The target is a phage integrase family protein from Actinomycetes, possibly just one domain of it. The site is a patch of helices and neighboring loops that mixes hydrophobic side chains with charged ones, and the design facing it is a 66-residue minibinder.

Target sequence: MLAPSEVDALRAALRTHRDRAMLEAMLLGGLRRCEVLGLRLADADAGQRRLFVAEGKGGRQRIVPVSARFFASLGKYLDQERPPSATTERVFVVLKGPRRGAPLSAAGVDEIFDGARLGRT

Starting binder: MKKEIIKILKKLLKIEDSENAYSQLMMIVTFLLTQGILTKKEFEEIKKISPGDVKKRIKKAIKILQ

Structure prediction before any mutation:
């Protein structure tokens, strides 16, 4: 459980707009790791500031309103960080290394989450 | 699809919230890139315009799609 100032500190410690957008989706939007990994570009509506998130069983979607902060981070990520060579429709991709442009892995999300808890030992 | 995208982009030119217009633009052009409707070269041409000049980027995207 994080105080608002702790959320801001974690966000400021993240080095990429990708990671800030993912943090904002999880902490502010209530998305689970698998939901963040599964987001496609078509699932994000920046104009209405909402995400269409698959709701497990039955193939239904839930509509998640998300903050303007999330979409600002997402726009910067798409502009400055997401490789144009990425062919996947998944929003969040690997930014470095031989897998650059591939969908981000579960381990990658966990690593970001561990980093977002800066100040724990 | 191009005609509908151009309509949306023209509406973005009228939005006073430039940060929202920027985010919408980047979602649209990234999606078009993944669909093959924009080439990587065209996508980079749009991005060459400063992100602070959102209206100019939008106008470039419209010109490319026309």
């Amino acid at each position: 459980m994080l105080a608002p100032s702790e959320v801001d500190a974690l966000r400021a410690a993240l080095r990429t707009h990708r990671d800030r957008a993912m943090l904002e989706a999880m902490l502010l939007g209530g998305l689970r790791r698998c939901e963040v990994l599964g987001l496609r570009l078509a699932d994000a509506d920046a104009g209405q500031r909402r995400l269409f998130v698959a709701e497990g069983k039955g193939g239904r979607q839930r509509i998640v309103p998300v903050s303007a902060r999330f979409f600002a981070s997402l726009g910067k990520y798409l502009d400055q960080e997401r490789p144009p060579s990425a062919t996947t429709e998944r929003v969040f991709v690997v930014l470095k290394g031989p897998r650059r442009g591939a969908p981000l892995s579960a381990a990658g999300v966990d690593e970001i989450f561990d980093g977002a808890r800066l100040g724990r030992t | 699809m191009k005609k509908e995208i151009i309509k949306i982009l023209k509406k973005l030119l009228k939005i006073e919230d430039s940060e929202n217009a920027y985010s919408q633009l980047m979602m649209i052009v990234t999606f078009l890139l993944t669909q093959g409707i924009l080439t990587k070269k065209e996508f980079e041409e749009i991005k060459k315009i400063s992100p602070g000049d959102v209206k100019k980027r939008i106008k470039k995207a419209i010109k490319i799609l026309q």

Every structure and outcome here is computed, and nothing has been measured. The binder's second helix lies along the target's helical stretch from F71 to D79 and also reaches target L41 and A46. Each step makes one edit to the template, meaning the best design so far.

The first step is S to T at position 23, in the binder's second helix. The serine rests against target F71 and hydrogen bonds to its backbone. In a word, the predicted result is better. Threonine keeps both interactions and also meets target A46 and G75. Its extra methyl group probably fills a little space beside these small residues while the hydroxyl goes on doing its job. T23 joins the template.

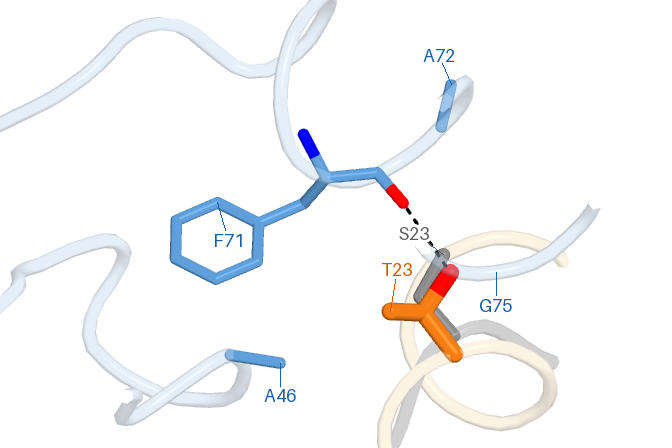
S to T at position 23 near target A46, F71, A72 and G75, with the old side chain in gray, the new one in orange and target residues in blue. The close-ups each come from a single predicted structure, whose polar contacts are dashed; the description keeps to bonds found in a majority of the models.

Next comes M to K at position 26, a turn along the same helix, where methionine lies against target L78 and D79. Here is the call: predicted binding is down, by a lot. The variant has no reliable placement on the target, so there are no new contacts to inspect. Lysine might look like a partner for D79, but burying its charge beside a leucine is likely too costly. M26 stays.

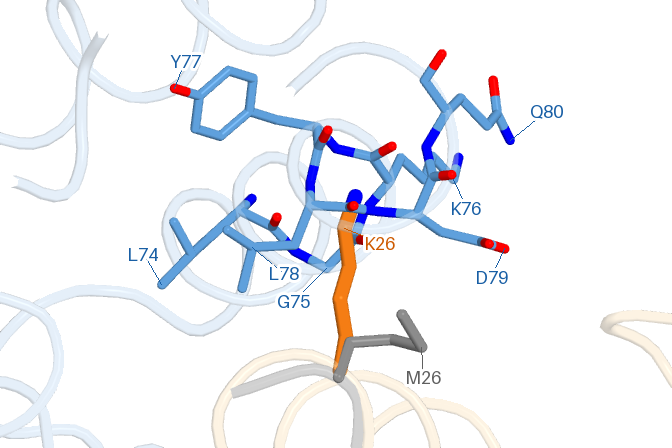
M to K at position 26, overlaid on the earlier design's pose, with target residues L74 through Q80.

The third step is Y to P at position 22, early in the second helix. The tyrosine covers target G75, K76 and D79 and hydrogen bonds to D79. Against the template, this is a large predicted regression. Proline makes no lasting contact with the target. Binder N20 picks up some packing against target A46, but binder D17 loses its salt bridge to target R49, and binder M27 leaves target L41. Losing the ring and its hydroxyl could explain the drop, and proline may also distort the helix.

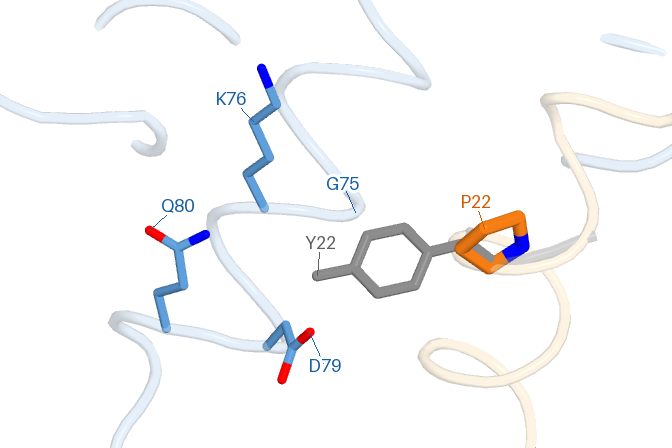
Y to P at position 22, with target G75, K76, D79 and Q80.

Then comes M to P at position 27, mid-helix, where methionine nestles among target L41, A44, L74 and L78. Introduced into this binder, the edit is predicted to impair binding severely. No trustworthy bound structure emerges. Proline cannot reach as far into that hydrophobic pocket, and it lacks the backbone NH that a helix needs, so both packing and fold may suffer.

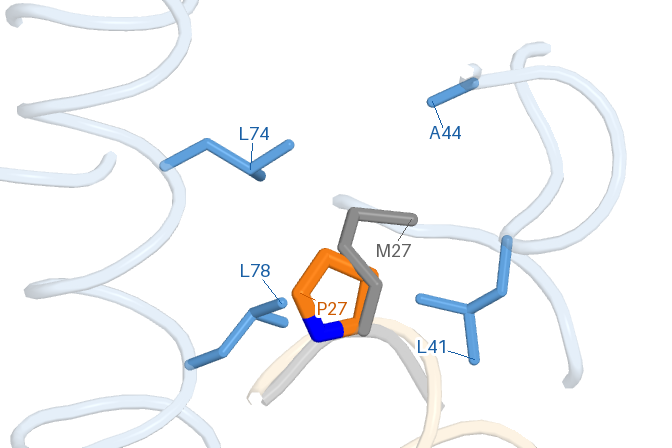
M to P at position 27, overlaid on the earlier design's pose, with target L41, A44, L74 and L78.

The fifth step moves to the binder's third helix, with K to N at position 47. The lysine donates a hydrogen bond to the backbone of target D79. My read of the prediction is a big loss in affinity. How this variant would sit on the target is left uncertain. Asparagine can donate hydrogen bonds too, but it is probably too short to span the gap, and it removes a positive charge near an acidic residue.

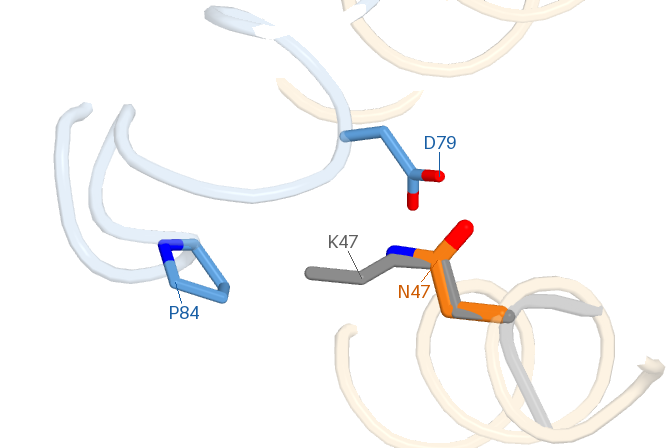
K to N at position 47, overlaid on the earlier design's pose, with target D79 and P84.

Now take D to S at position 17, in the loop before the binder's second helix, where aspartate forms a salt bridge with target R49. Summed up briefly, the forecast is much worse. Serine holds no stable contact, and the neighborhood shifts. Binder Q24 gains hydrogen bonds to the backbone of target A46 and G47 but loses its packing against G47. Binder N20 gives up its bond to target A46, and binder M27 slips off target L41. The charge pair seems to anchor this end of the interface.

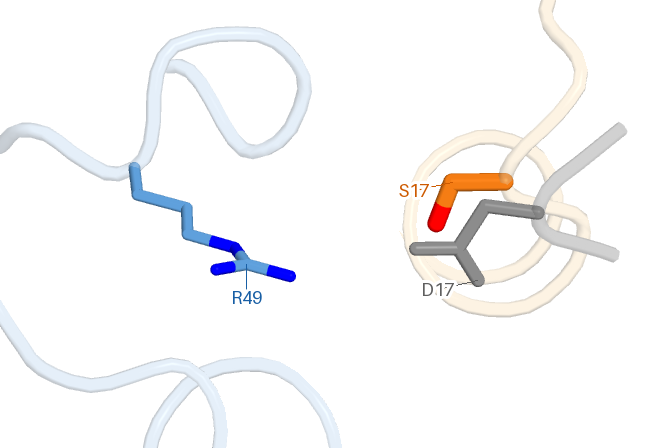
D to S at position 17, with target R49.

The seventh step is D to G at position 17, replacing the same partner of target R49. The call here is that computed binding is sharply down. Glycine does not engage the target. Binder Q24 makes the same trade as before and T23 reaches target L74, while binder Y22 and M27 lose touch with target K76 and L41, respectively. Serine and glycine both lack the negative charge, which suggests that new backbone hydrogen bonds nearby are a poor substitute for the salt bridge. The template keeps D17.

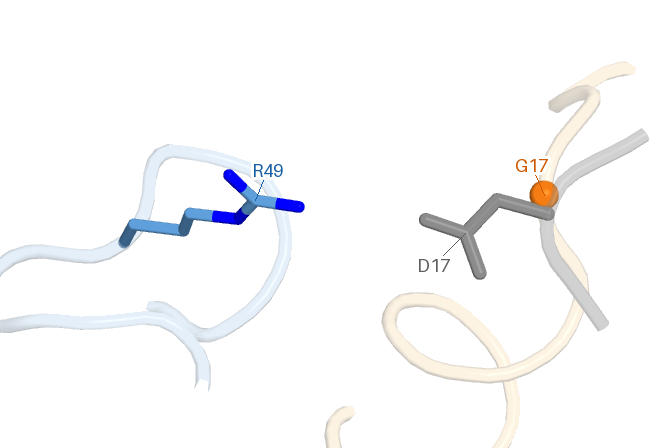
D to G at position 17, with target R49.

Over in the binder's fourth helix, the next edit is R to Y at position 57. The arginine makes a salt bridge with target D79. Compared with the template, the modelled result is a major step back. Tyrosine finds no consistent partner, and binder M27 again loses target L41. A neutral ring presumably cannot replace a flexible, positively charged side chain opposite an aspartate.

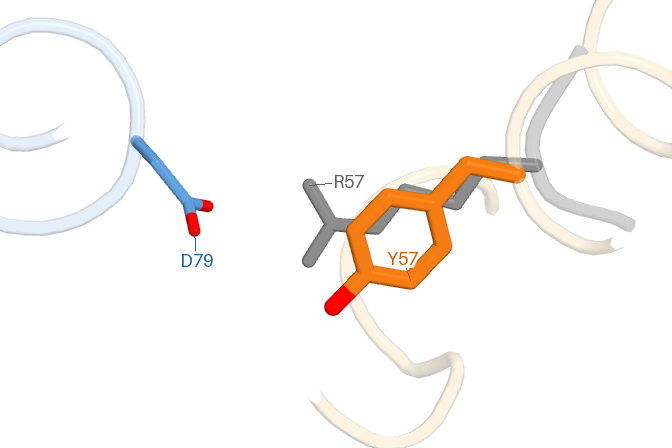
R to Y at position 57, with target D79.

The ninth step is F to Y at position 43, in the third helix, where phenylalanine leans on target P84. In this binder, the edit has essentially no predicted effect on binding. Tyrosine keeps the proline contact and adds a hydrogen bond to the backbone of target L78. The ring probably does the useful work, and the new bond may only repay the cost of taking a hydroxyl out of water. The template keeps F43.

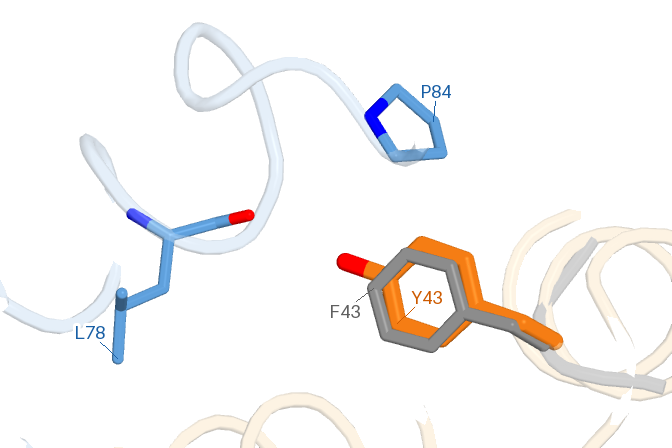
F to Y at position 43, with target L78 and P84.

Next is P to M at position 51, in the loop between the binder's third and fourth helices. The proline only grazes target D79. My read of the model is that there is probably no real difference in affinity. Methionine brushes target K76, D79 and Q80 without settling against them. That polar surface likely offers little to a hydrophobic side chain, and P51 remains.

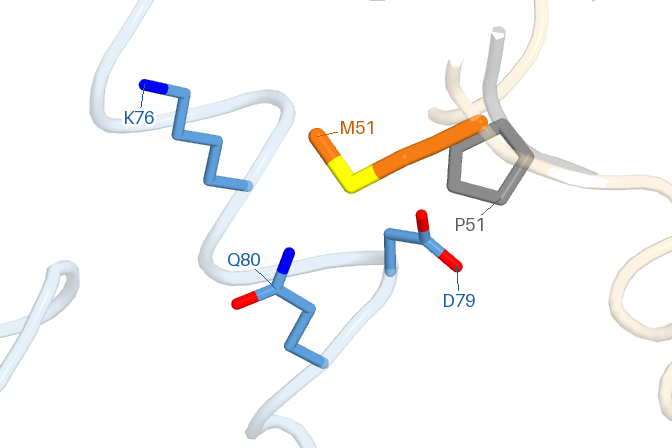
P to M at position 51, with target K76, D79 and Q80.

The eleventh step is T to Y at position 34, toward the end of the second helix, where threonine touches T87 in a target loop. If I had to give the prediction one word, it would be neutral. Tyrosine spreads across target T87, T88 and E89, but neighboring binder Q35 loses its hydrogen bond to E89. The gain and the loss may cancel, and the edit is not carried forward.

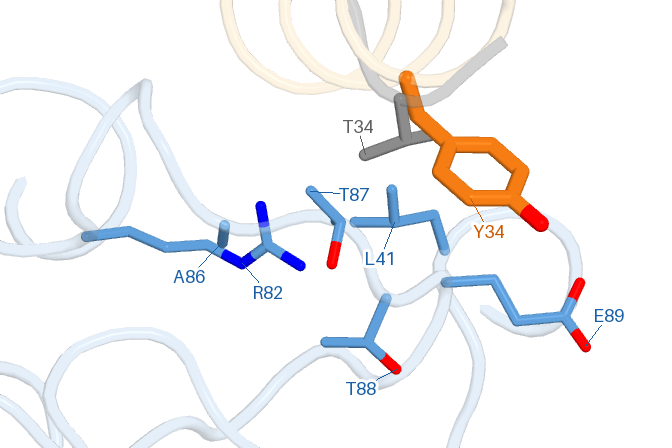
T to Y at position 34, with target L41, R82, A86, T87, T88 and E89.

Then comes R to M at position 57, replacing the arginine that pairs with target D79. The call is that expected binding falls steeply. The variant cannot be placed on the target with any confidence. Methionine is long and flexible like arginine but uncharged like tyrosine, so the missing charge looks like the common problem.

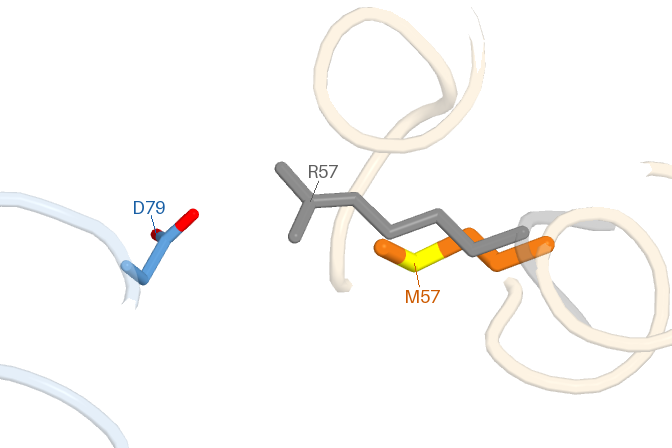
R to M at position 57, with target D79.

The thirteenth step is M to S at position 27, the residue that sits among target L41, A44, L74 and L78. Set against the template, it is a substantial predicted regression. Serine only skims L74 and L78, though binder T23 gains a contact with target L74. Serine is much less disruptive to a helix than proline, so the two results together point to the unfilled hydrophobic pocket as a likely cause. M27 stays.

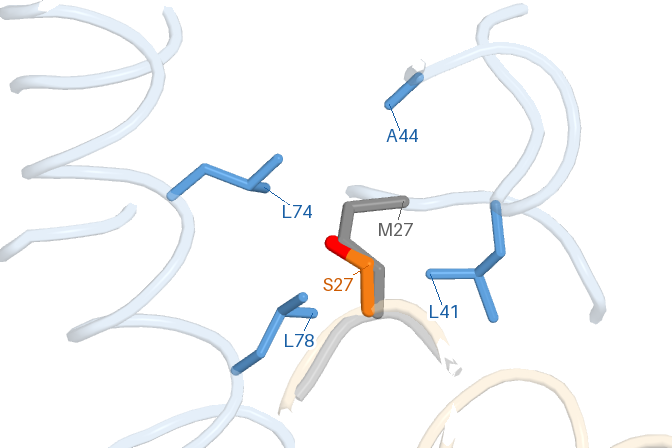
M to S at position 27, with target L41, A44, L74 and L78.

Now comes I to E at position 8, in the binder's first helix, where isoleucine has no regular contact with the target. Once introduced, this edit is predicted to improve binding. Glutamate does not engage the target either, so the contacts do not explain the gain. It might pair with nearby lysines in this lysine-rich helix, but that is a guess. E8 joins T23 in the template.

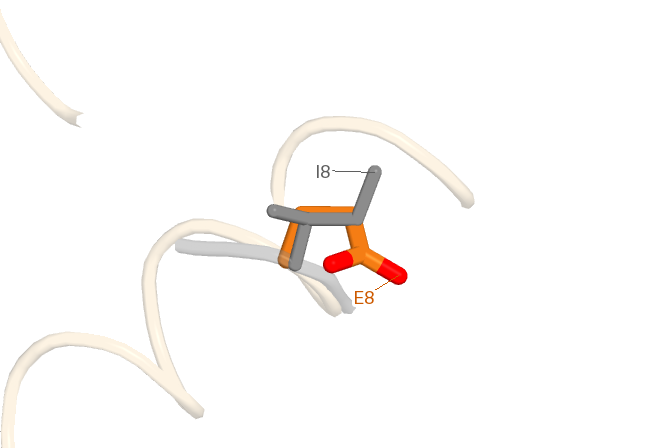
I to E at position 8, with no target residue close enough to be drawn.

The fifteenth step is Q to K at position 35, at the end of the second helix, where glutamine hydrogen bonds to target E89. My read is that predicted affinity hardly moves. Lysine turns the hydrogen bond into a salt bridge, while binder F31 loses its contact with target L41. A charge pair at the rim may be worth little in water, or the lost packing may offset it. The template keeps Q35.

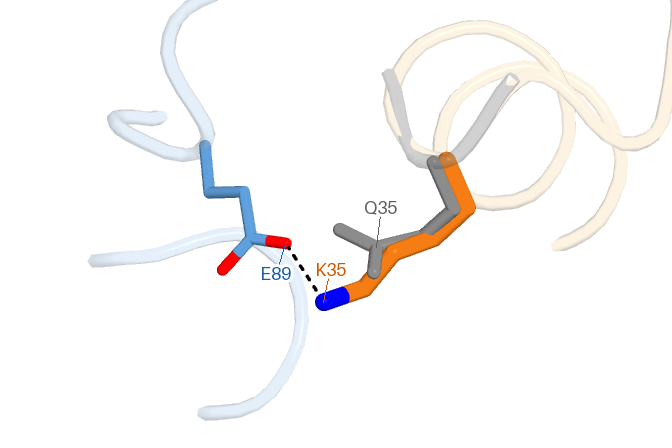
Q to K at position 35, with target E89.

The next step applies R to Y at position 57 to the template that now carries E8, once more replacing the salt bridge partner of target D79. In short, the prediction is far worse. Tyrosine again fails to hold on to the target. Binder K47 now lies against target D79, while binder Y22 loses target K76. The drop appears in both backgrounds, which strengthens the case that this position needs its positive charge.

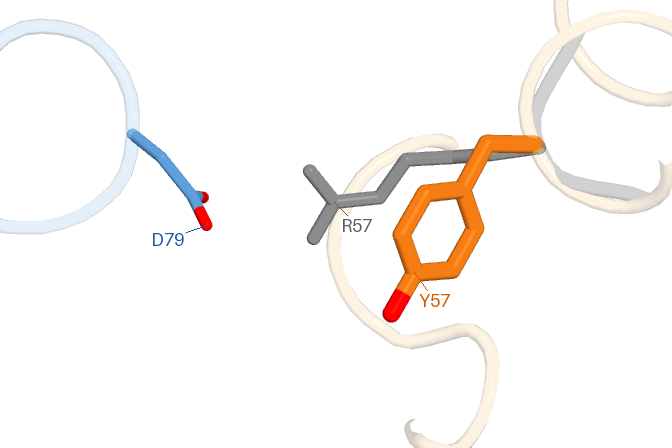
R to Y at position 57, with target D79.

The best design overall carries S to T at position 23 and I to E at position 8. It is predicted to bind better than the starting design, and its interface is modelled with confidence.

Final binder: MKKEIIKELKKLLKIEDSENAYTQLMMIVTFLLTQGILTKKEFEEIKKISPGDVKKRIKKAIKILQ

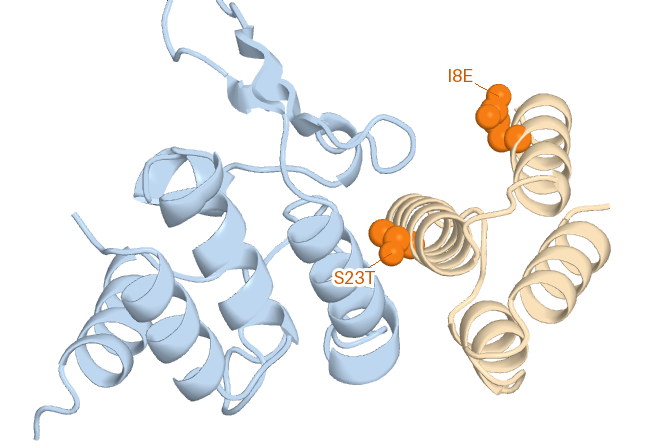
The whole final complex, with the target in pale blue, the binder in pale orange and the side chains changed from the start as orange spheres.

For this target, the predictions favor a helix with a hydrophobic center and charged anchors around it. Binder position 27 wants a long nonpolar side chain to fill the pocket of target L41, A44, L74 and L78, and position 26 does far better with methionine than lysine beside target L78. At position 23, threonine is favored over serine, keeping the bond to the backbone of target F71 while adding packing. Target D79 is the polar hub, served by tyrosine at binder position 22, lysine at 47 and arginine at 57. Target R49 wants an acidic partner at binder position 17.

The edges are more forgiving. Either phenylalanine or tyrosine suits binder position 43 against target P84, and the edits tried at 34, 35 and 51 make little predicted difference. Away from the interface, glutamate is favored at position 8 for reasons that remain unclear. The predictions argue against putting proline at 22 or 27, shrinking 27, placing a charge at 26, shortening 47 to asparagine, or neutralizing 17 or 57.